Biochemist: The target is a WYL domain-containing protein from Bacillaceae, with this sequence: MNRLLVSAFEEGFPVEIIYCNRDNKFSKRTILVKGINENYIKAFCMTKKQARIFKLESILAVARIRKTAS

The starting antibody Fv, numbered sequentially along its heavy chain (HC) and light chain (LC), is: VH: QVQLVQSGAEVKKPGASVKVSCKASGYTFTRHEMNWVRQAPRQGLEWMGMIWVRIDETRYAQKFKDRVTMTRDTSTSTVYMELSSLRSEDTAVYYCARPKGSYGKFTEEFYWGQGTLVTVSS VL: DIVMTQTPLSLSVTPGQPASISCRSSESVADSDGHTELYWYLHKPGQPPQLLIYLASNRFSGVPDRFSGSGSGTDFTLKISRVEAEDVGVYYCMQDGGAADTFGGGTKVEIK

A model of the two together, with the target as the first chain:
């Protein structure tokens, strides 16, 4: 389980992910993680303005969003 | 023992505004979102919007977008919902609600505030 | 916003008899991986709404097995196999897959 995703869920900060959907298309998304388990995360996707369950194995990269004021 | 305690009932005239507070305790306030849901007499539940407390970002239902403002005060662990240009149709019980969140199962179980009756009458 | 339409608006049920509540969405509430962001709640007077079914078909912990959810895409059903007195209240479907969360209009269940 990705520690950054767990921290984002527990602390409520957004992260940026690179996601590969089942059609092998990549997307970069800013998300707010609302739930997490061994195989999935539930998040609100700020990029698409919709809630979604993401498959963890299809998340290729995760980064915390850097803020100038933090 | 998460608690959400809302401000008291209000009576307003059409055209006025109302600001309902929701004081949170029993958890780290900034780690969770807060939703606002209302229920008019003999009507269903209606989601009004939400705020992500840590980043101060909001989403509003389209119906309320022009009239609602949701804010928070991290020093008092309080979320506010202000609804302007009140009409008789806005008479309802207004609830704040926080998702419980989960490891494992993606339930949408909520902690609910006790509700705040807002009456709009001429 | 996704409109959720519940039918019927009310049910009057003899104890021990089944009840069925329909919920239709104006758009699909399934994500691209097939997960359905559809929830069922029971709201009893003087109590907060309580979760019954999550992700269209999963019974929440402690909910009796007489409750079941089914459906996908835009059409969803909550069934109560044998209605008991404690099941009285207003039932709501809710979706949170769109930009805004939305509830159905509610179905009042009463004992006759």

Structural biologist: All the structures and outcomes we discuss are computed predictions, plausible but untested by experiment.

Biochemist: What does HC Gly104Leu, in CDR-H3, do?

Structural biologist: It is predicted to impair binding severely. The glycine's backbone hydrogen-bonds to target Asn37 and the backbone of target Ile36. With leucine, the antibody cannot be placed reliably, perhaps because such a close approach leaves no room for a side chain. The starting design remains the current lead.

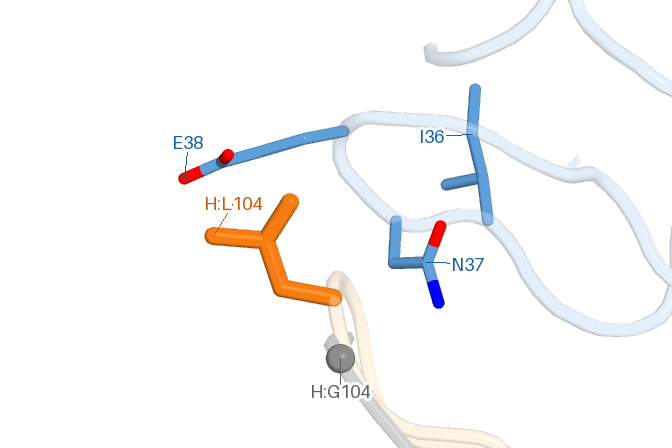
HC Gly104Leu near target Ile36, Asn37 and Glu38, with the old residue gray, the new one orange and the target's residues blue. The close-ups each come from a single predicted structure, whose polar contacts are dashed; a bond that most other predictions lack is treated as absent in the text.

Biochemist: How about HC Arg59Ser with LC Asp96Tyr?

Structural biologist: Predicted binding is far weaker, so neither is kept. HC Arg59 in CDR-H2 rests against target Phe44, and LC Asp96 in CDR-L3 forms a salt bridge with target Lys42. The mutant has no dependable modelled arrangement, and either swap could be responsible.

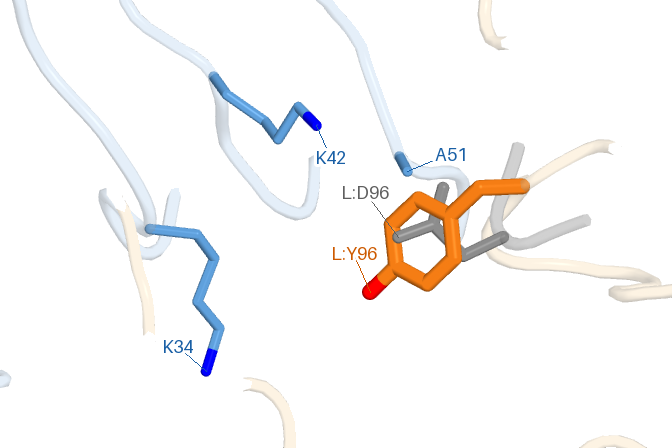
LC Asp96Tyr with target Lys34, Lys42 and Ala51.

Biochemist: And LC Gly97Phe, in CDR-L3?

Structural biologist: That is predicted to improve binding, and it becomes the current lead. The backbone hydrogen bond to target Ala51 survives, while the new ring lies against target Gln50 and Ala51. The added packing probably outweighs small losses nearby, such as LC Ala99's contact with target Lys49.

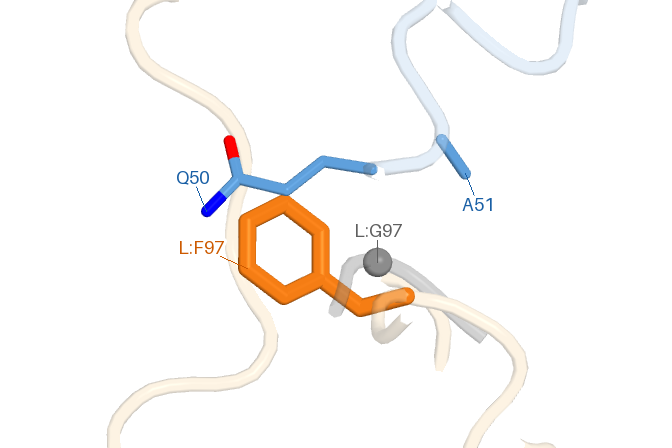
LC Gly97Phe with target Gln50 and Ala51.

Biochemist: What happens with LC Tyr39Arg, in CDR-L1?

Structural biologist: This mutant is expected to be a weaker binder, so tyrosine stays. A hydrogen bond to target Lys42 gives way to a positive charge beside that lysine, which likely repels it. Farther off, HC Ser102 and Tyr103 lose their hydrogen bonds to the target.

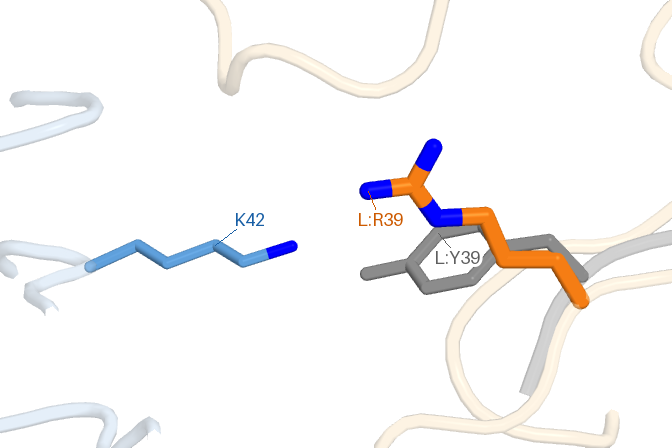
LC Tyr39Arg with target Lys42.

Biochemist: What about HC Trp52Ala, in CDR-H2?

Structural biologist: It is predicted to be neutral, and the current lead stands. Tryptophan lies against target Leu32 and Lys34, whereas alanine only grazes Leu32. The large ring apparently contributes less than its size suggests.

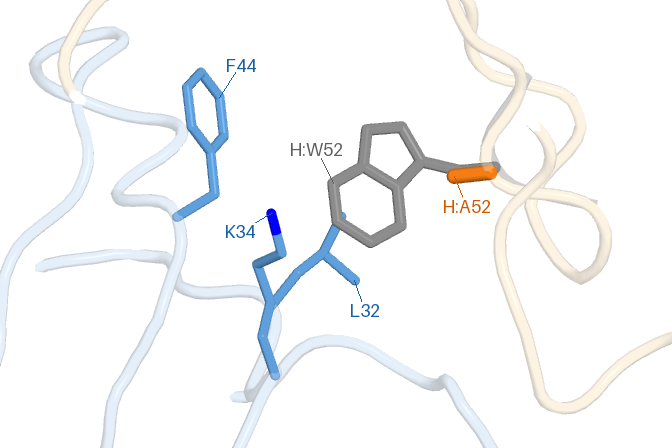
HC Trp52Ala with target Leu32, Lys34 and Phe44.

Biochemist: How does LC Asp31Met, in CDR-L1, fare?

Structural biologist: It is predicted to be strongly deleterious and is dropped. Aspartate sits against target Arg52 and hydrogen-bonds to the backbone of target Ile53. Methionine contacts both, plus target Ala51, but loses that bond, and LC Asp33 loses its salt bridge to target Arg52. Nonpolar contact seems a poor substitute for this polar network.

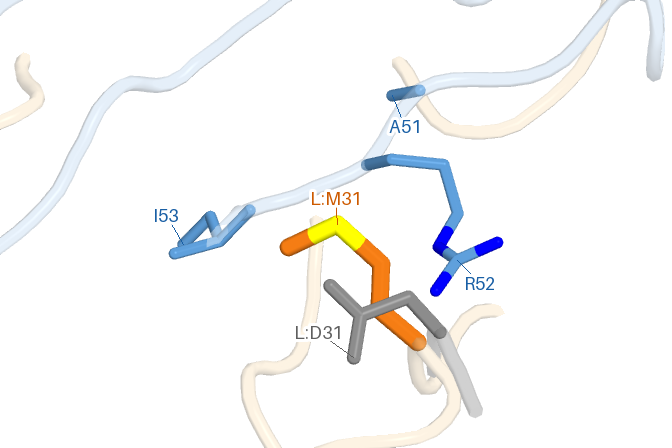
LC Asp31Met with target Ala51, Arg52 and Ile53.

Biochemist: Suppose HC Phe106Trp is paired with LC Asp96Tyr?

Structural biologist: Predicted binding is weaker, and both are left out. In CDR-H3, phenylalanine covers target Gly35, Ile36, Tyr40, Ile41, Lys42 and Ile53; tryptophan adds target Asn37. At LC position 96, salt bridges to target Lys34 and Lys42 give way to a hydrogen bond to Lys34. Both mutants containing LC Asp96Tyr fare poorly, hinting that the charge matters, but neither isolates it.

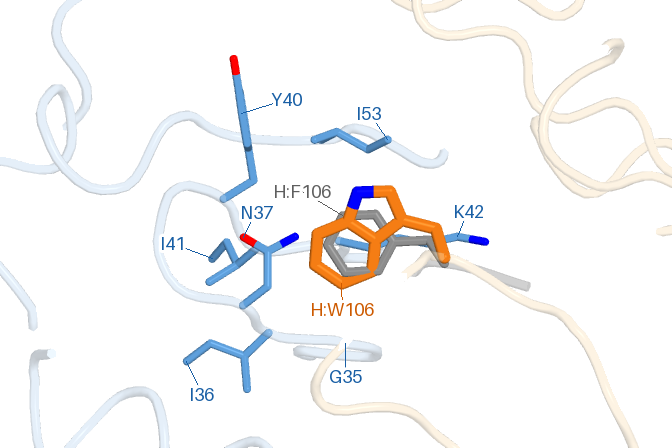
HC Phe106Trp with target Gly35, Ile36, Asn37, Tyr40, Ile41, Lys42 and Ile53.

Biochemist: And HC Arg31Asn, in CDR-H1?

Structural biologist: The swap is predicted to be beneficial and joins LC Phe97 in the current lead. Arginine forms a salt bridge with target Glu11. Asparagine gives that up, stays against target Glu10 and Glu11, and hydrogen-bonds to the Glu10 backbone. A short polar group may suit this spot better than a long, flexible charged one.

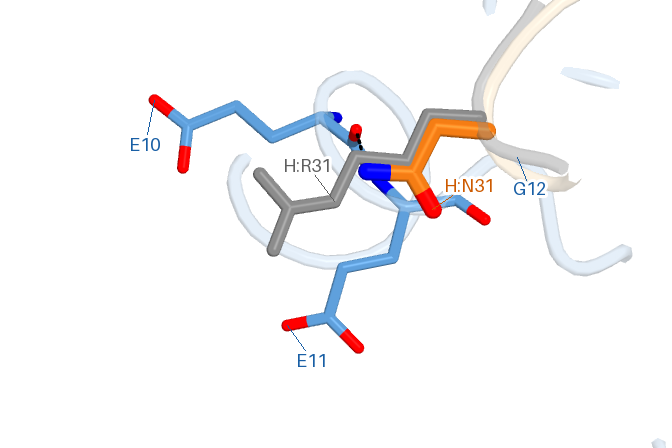
HC Arg31Asn with target Glu10, Glu11 and Gly12.

Biochemist: What comes of HC Glu33Lys plus HC Trp52Val?

Structural biologist: Together they are predicted to impair binding greatly, and neither carries forward. In the current lead, the CDR-H1 glutamate skims target Lys34 and the tryptophan meets target Leu32. In the mutant the antibody shifts: lysine bonds backbone to backbone with target Glu10, valine meets target Gly12, and HC Asn31 loses its contacts. Repulsion from target Lys34 is plausible, since HC position 52 tolerates alanine, but the swaps are not separated.

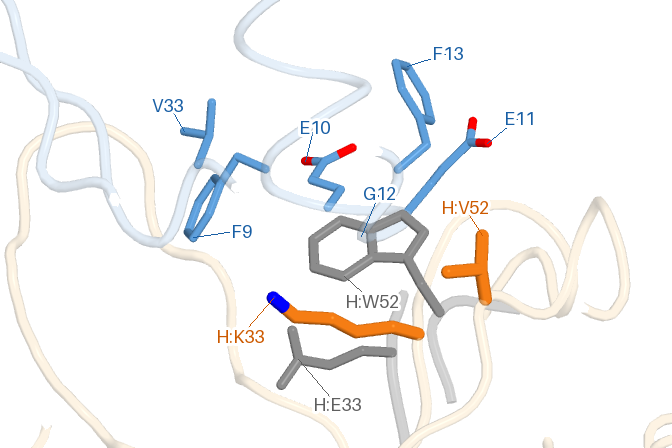
HC Glu33Lys and Trp52Val with target Phe9 through Phe13 and Val33, the old binder overlaid on the new pose.

Biochemist: What does LC Ser32Asp do in CDR-L1?

Structural biologist: Predicted binding is about the same, so serine stays. Its hydrogen bond to target Arg52 is replaced by salt bridges to target Lys48 and Arg52. These look favorable, so the contacts alone don't explain the lack of gain.

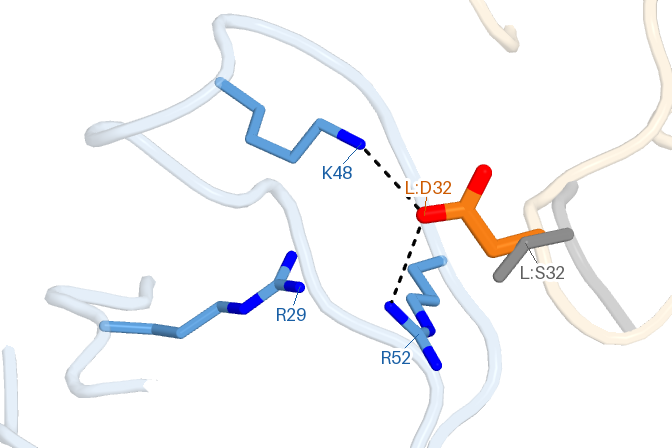
LC Ser32Asp with target Arg29, Lys48 and Arg52.

Biochemist: How about HC Glu57Asp with LC Glu37Phe?

Structural biologist: This mutant is expected to be a stronger binder, and both swaps enter the current lead. In CDR-L1, glutamate has a salt bridge to target Lys42 and touches target Ala51; phenylalanine instead spreads across target Lys42, Ala51, Arg52 and Ile53. In CDR-H2, HC Glu57 has no lasting contact, and aspartate just brushes target Mle46's counterpart in size, a slight touch on target Met46. The ring's broader packing could explain the gain, though neither swap can be credited alone.

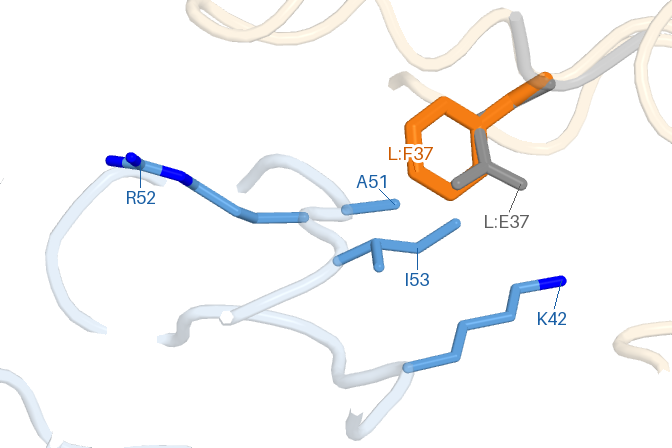
LC Glu37Phe with target Lys42, Ala51, Arg52 and Ile53.

Biochemist: And LC Phe97Tyr?

Structural biologist: It is predicted to be neutral, so phenylalanine remains. Tyrosine keeps the contacts with target Gln50 and Ala51 and adds a hydrogen bond to Gln50, while HC Gly104 loses its bond to target Ile36. The ring they share seems to be what counts.

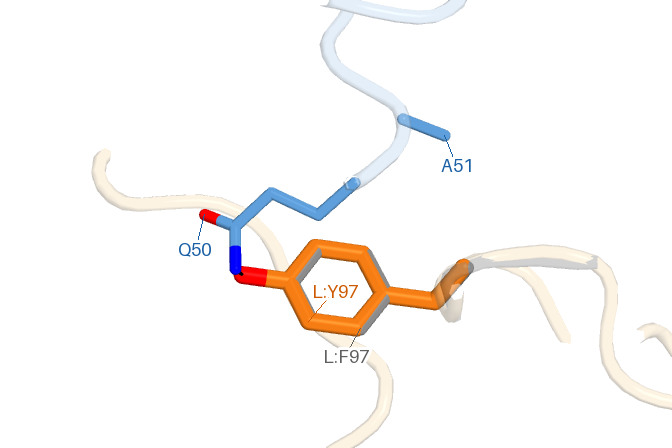
LC Phe97Tyr with target Gln50 and Ala51.

Biochemist: What about LC Ser32Leu?

Structural biologist: Predicted binding hardly changes, and the current lead holds. Serine's hydrogen bonds to target Arg22 and Arg52 are exchanged for packing against Arg52. With serine, aspartate and leucine all comparable, this position appears permissive.

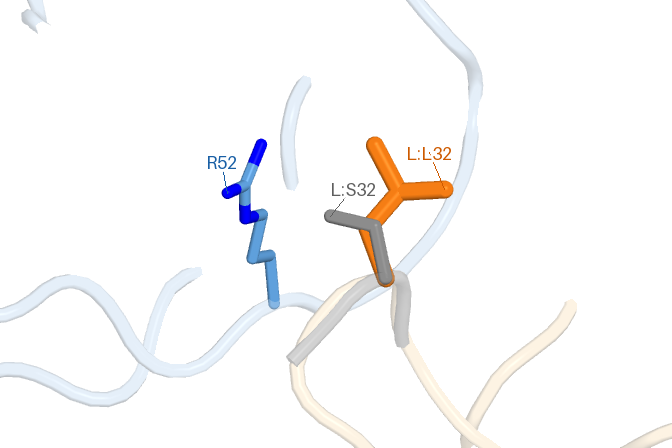
LC Ser32Leu with target Arg52.

Biochemist: How do HC Ser102Tyr and LC Gly98Lys do together?

Structural biologist: The pair is predicted to be deleterious and is set aside. In CDR-H3, serine's backbone bond to target Ile36 disappears, and tyrosine makes only glancing contact with target Phe9, Gly35 and Ile36. In CDR-L3, glycine lightly touches target Phe44 and Lys49, whereas lysine hydrogen-bonds to target Gln50. HC Trp52 and Arg54 also lose contact with target Gly12. Lost backbone bonding may be the cost, but either swap could contribute.

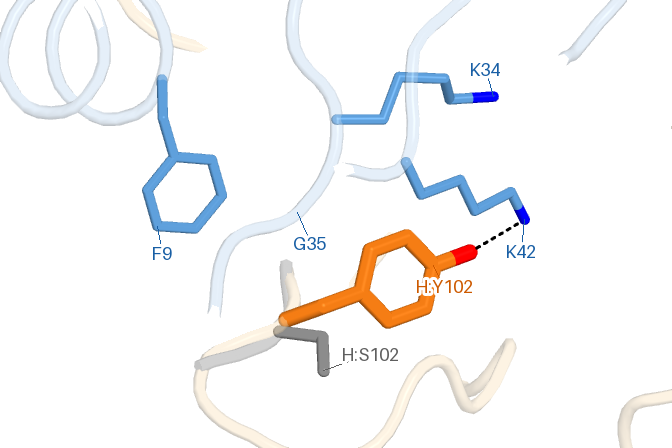
HC Ser102Tyr with target Phe9, Lys34, Gly35 and Lys42.

Biochemist: What happens with HC Tyr103Lys, in CDR-H3?

Structural biologist: It is expected to be a comparable binder, so tyrosine stays. The ring contacts target Phe9, Glu10 and Ile36, with a hydrogen bond to Glu10. Lysine still meets target Phe9 and forms a salt bridge with Glu10, which may offset the lost packing.

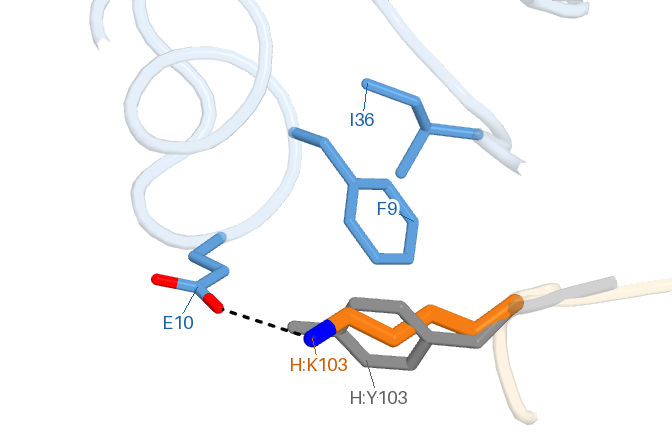
HC Tyr103Lys with target Phe9, Glu10 and Ile36.

Biochemist: Which design comes out best overall?

Structural biologist: The one carrying HC Arg31Asn, HC Glu57Asp, LC Glu37Phe and LC Gly97Phe. Its predicted binding is far stronger than the starting design's, and its interface is modelled with confidence.

Its sequence is: VH: QVQLVQSGAEVKKPGASVKVSCKASGYTFTNHEMNWVRQAPRQGLEWMGMIWVRIDDTRYAQKFKDRVTMTRDTSTSTVYMELSSLRSEDTAVYYCARPKGSYGKFTEEFYWGQGTLVTVSS VL: DIVMTQTPLSLSVTPGQPASISCRSSESVADSDGHTFLYWYLHKPGQPPQLLIYLASNRFSGVPDRFSGSGSGTDFTLKISRVEAEDVGVYYCMQDFGAADTFGGGTKVEIK

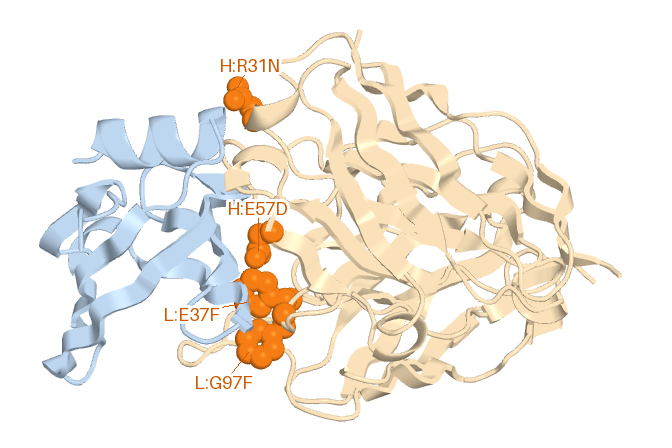
The whole final complex, with the target pale blue, the binder pale orange and side chains that differ from the start as orange spheres.

Biochemist: So what does this target want from a binder?

Structural biologist: The predictions favor aromatic rings against the target's strands: phenylalanine or tyrosine at LC position 97 and, on less direct evidence, LC Phe37 and HC Phe106. They also favor compact residues that bond to the target's backbone, namely HC Asn31 at target Glu10, LC Asp31 at target Ile53, and HC Gly104 and probably HC Ser102 at target Ile36.

Around target Lys34 and Lys42, the best model keeps acidic or polar partners: HC Glu33, HC Glu108, LC Asp96 and LC Tyr39. Not every salt bridge is needed, though, and HC positions 52 and 103 and LC position 32 tolerate the single swaps tried. The predictions argue against positive charge near those target lysines, bulk at HC position 104, and a nonpolar replacement for LC Asp31.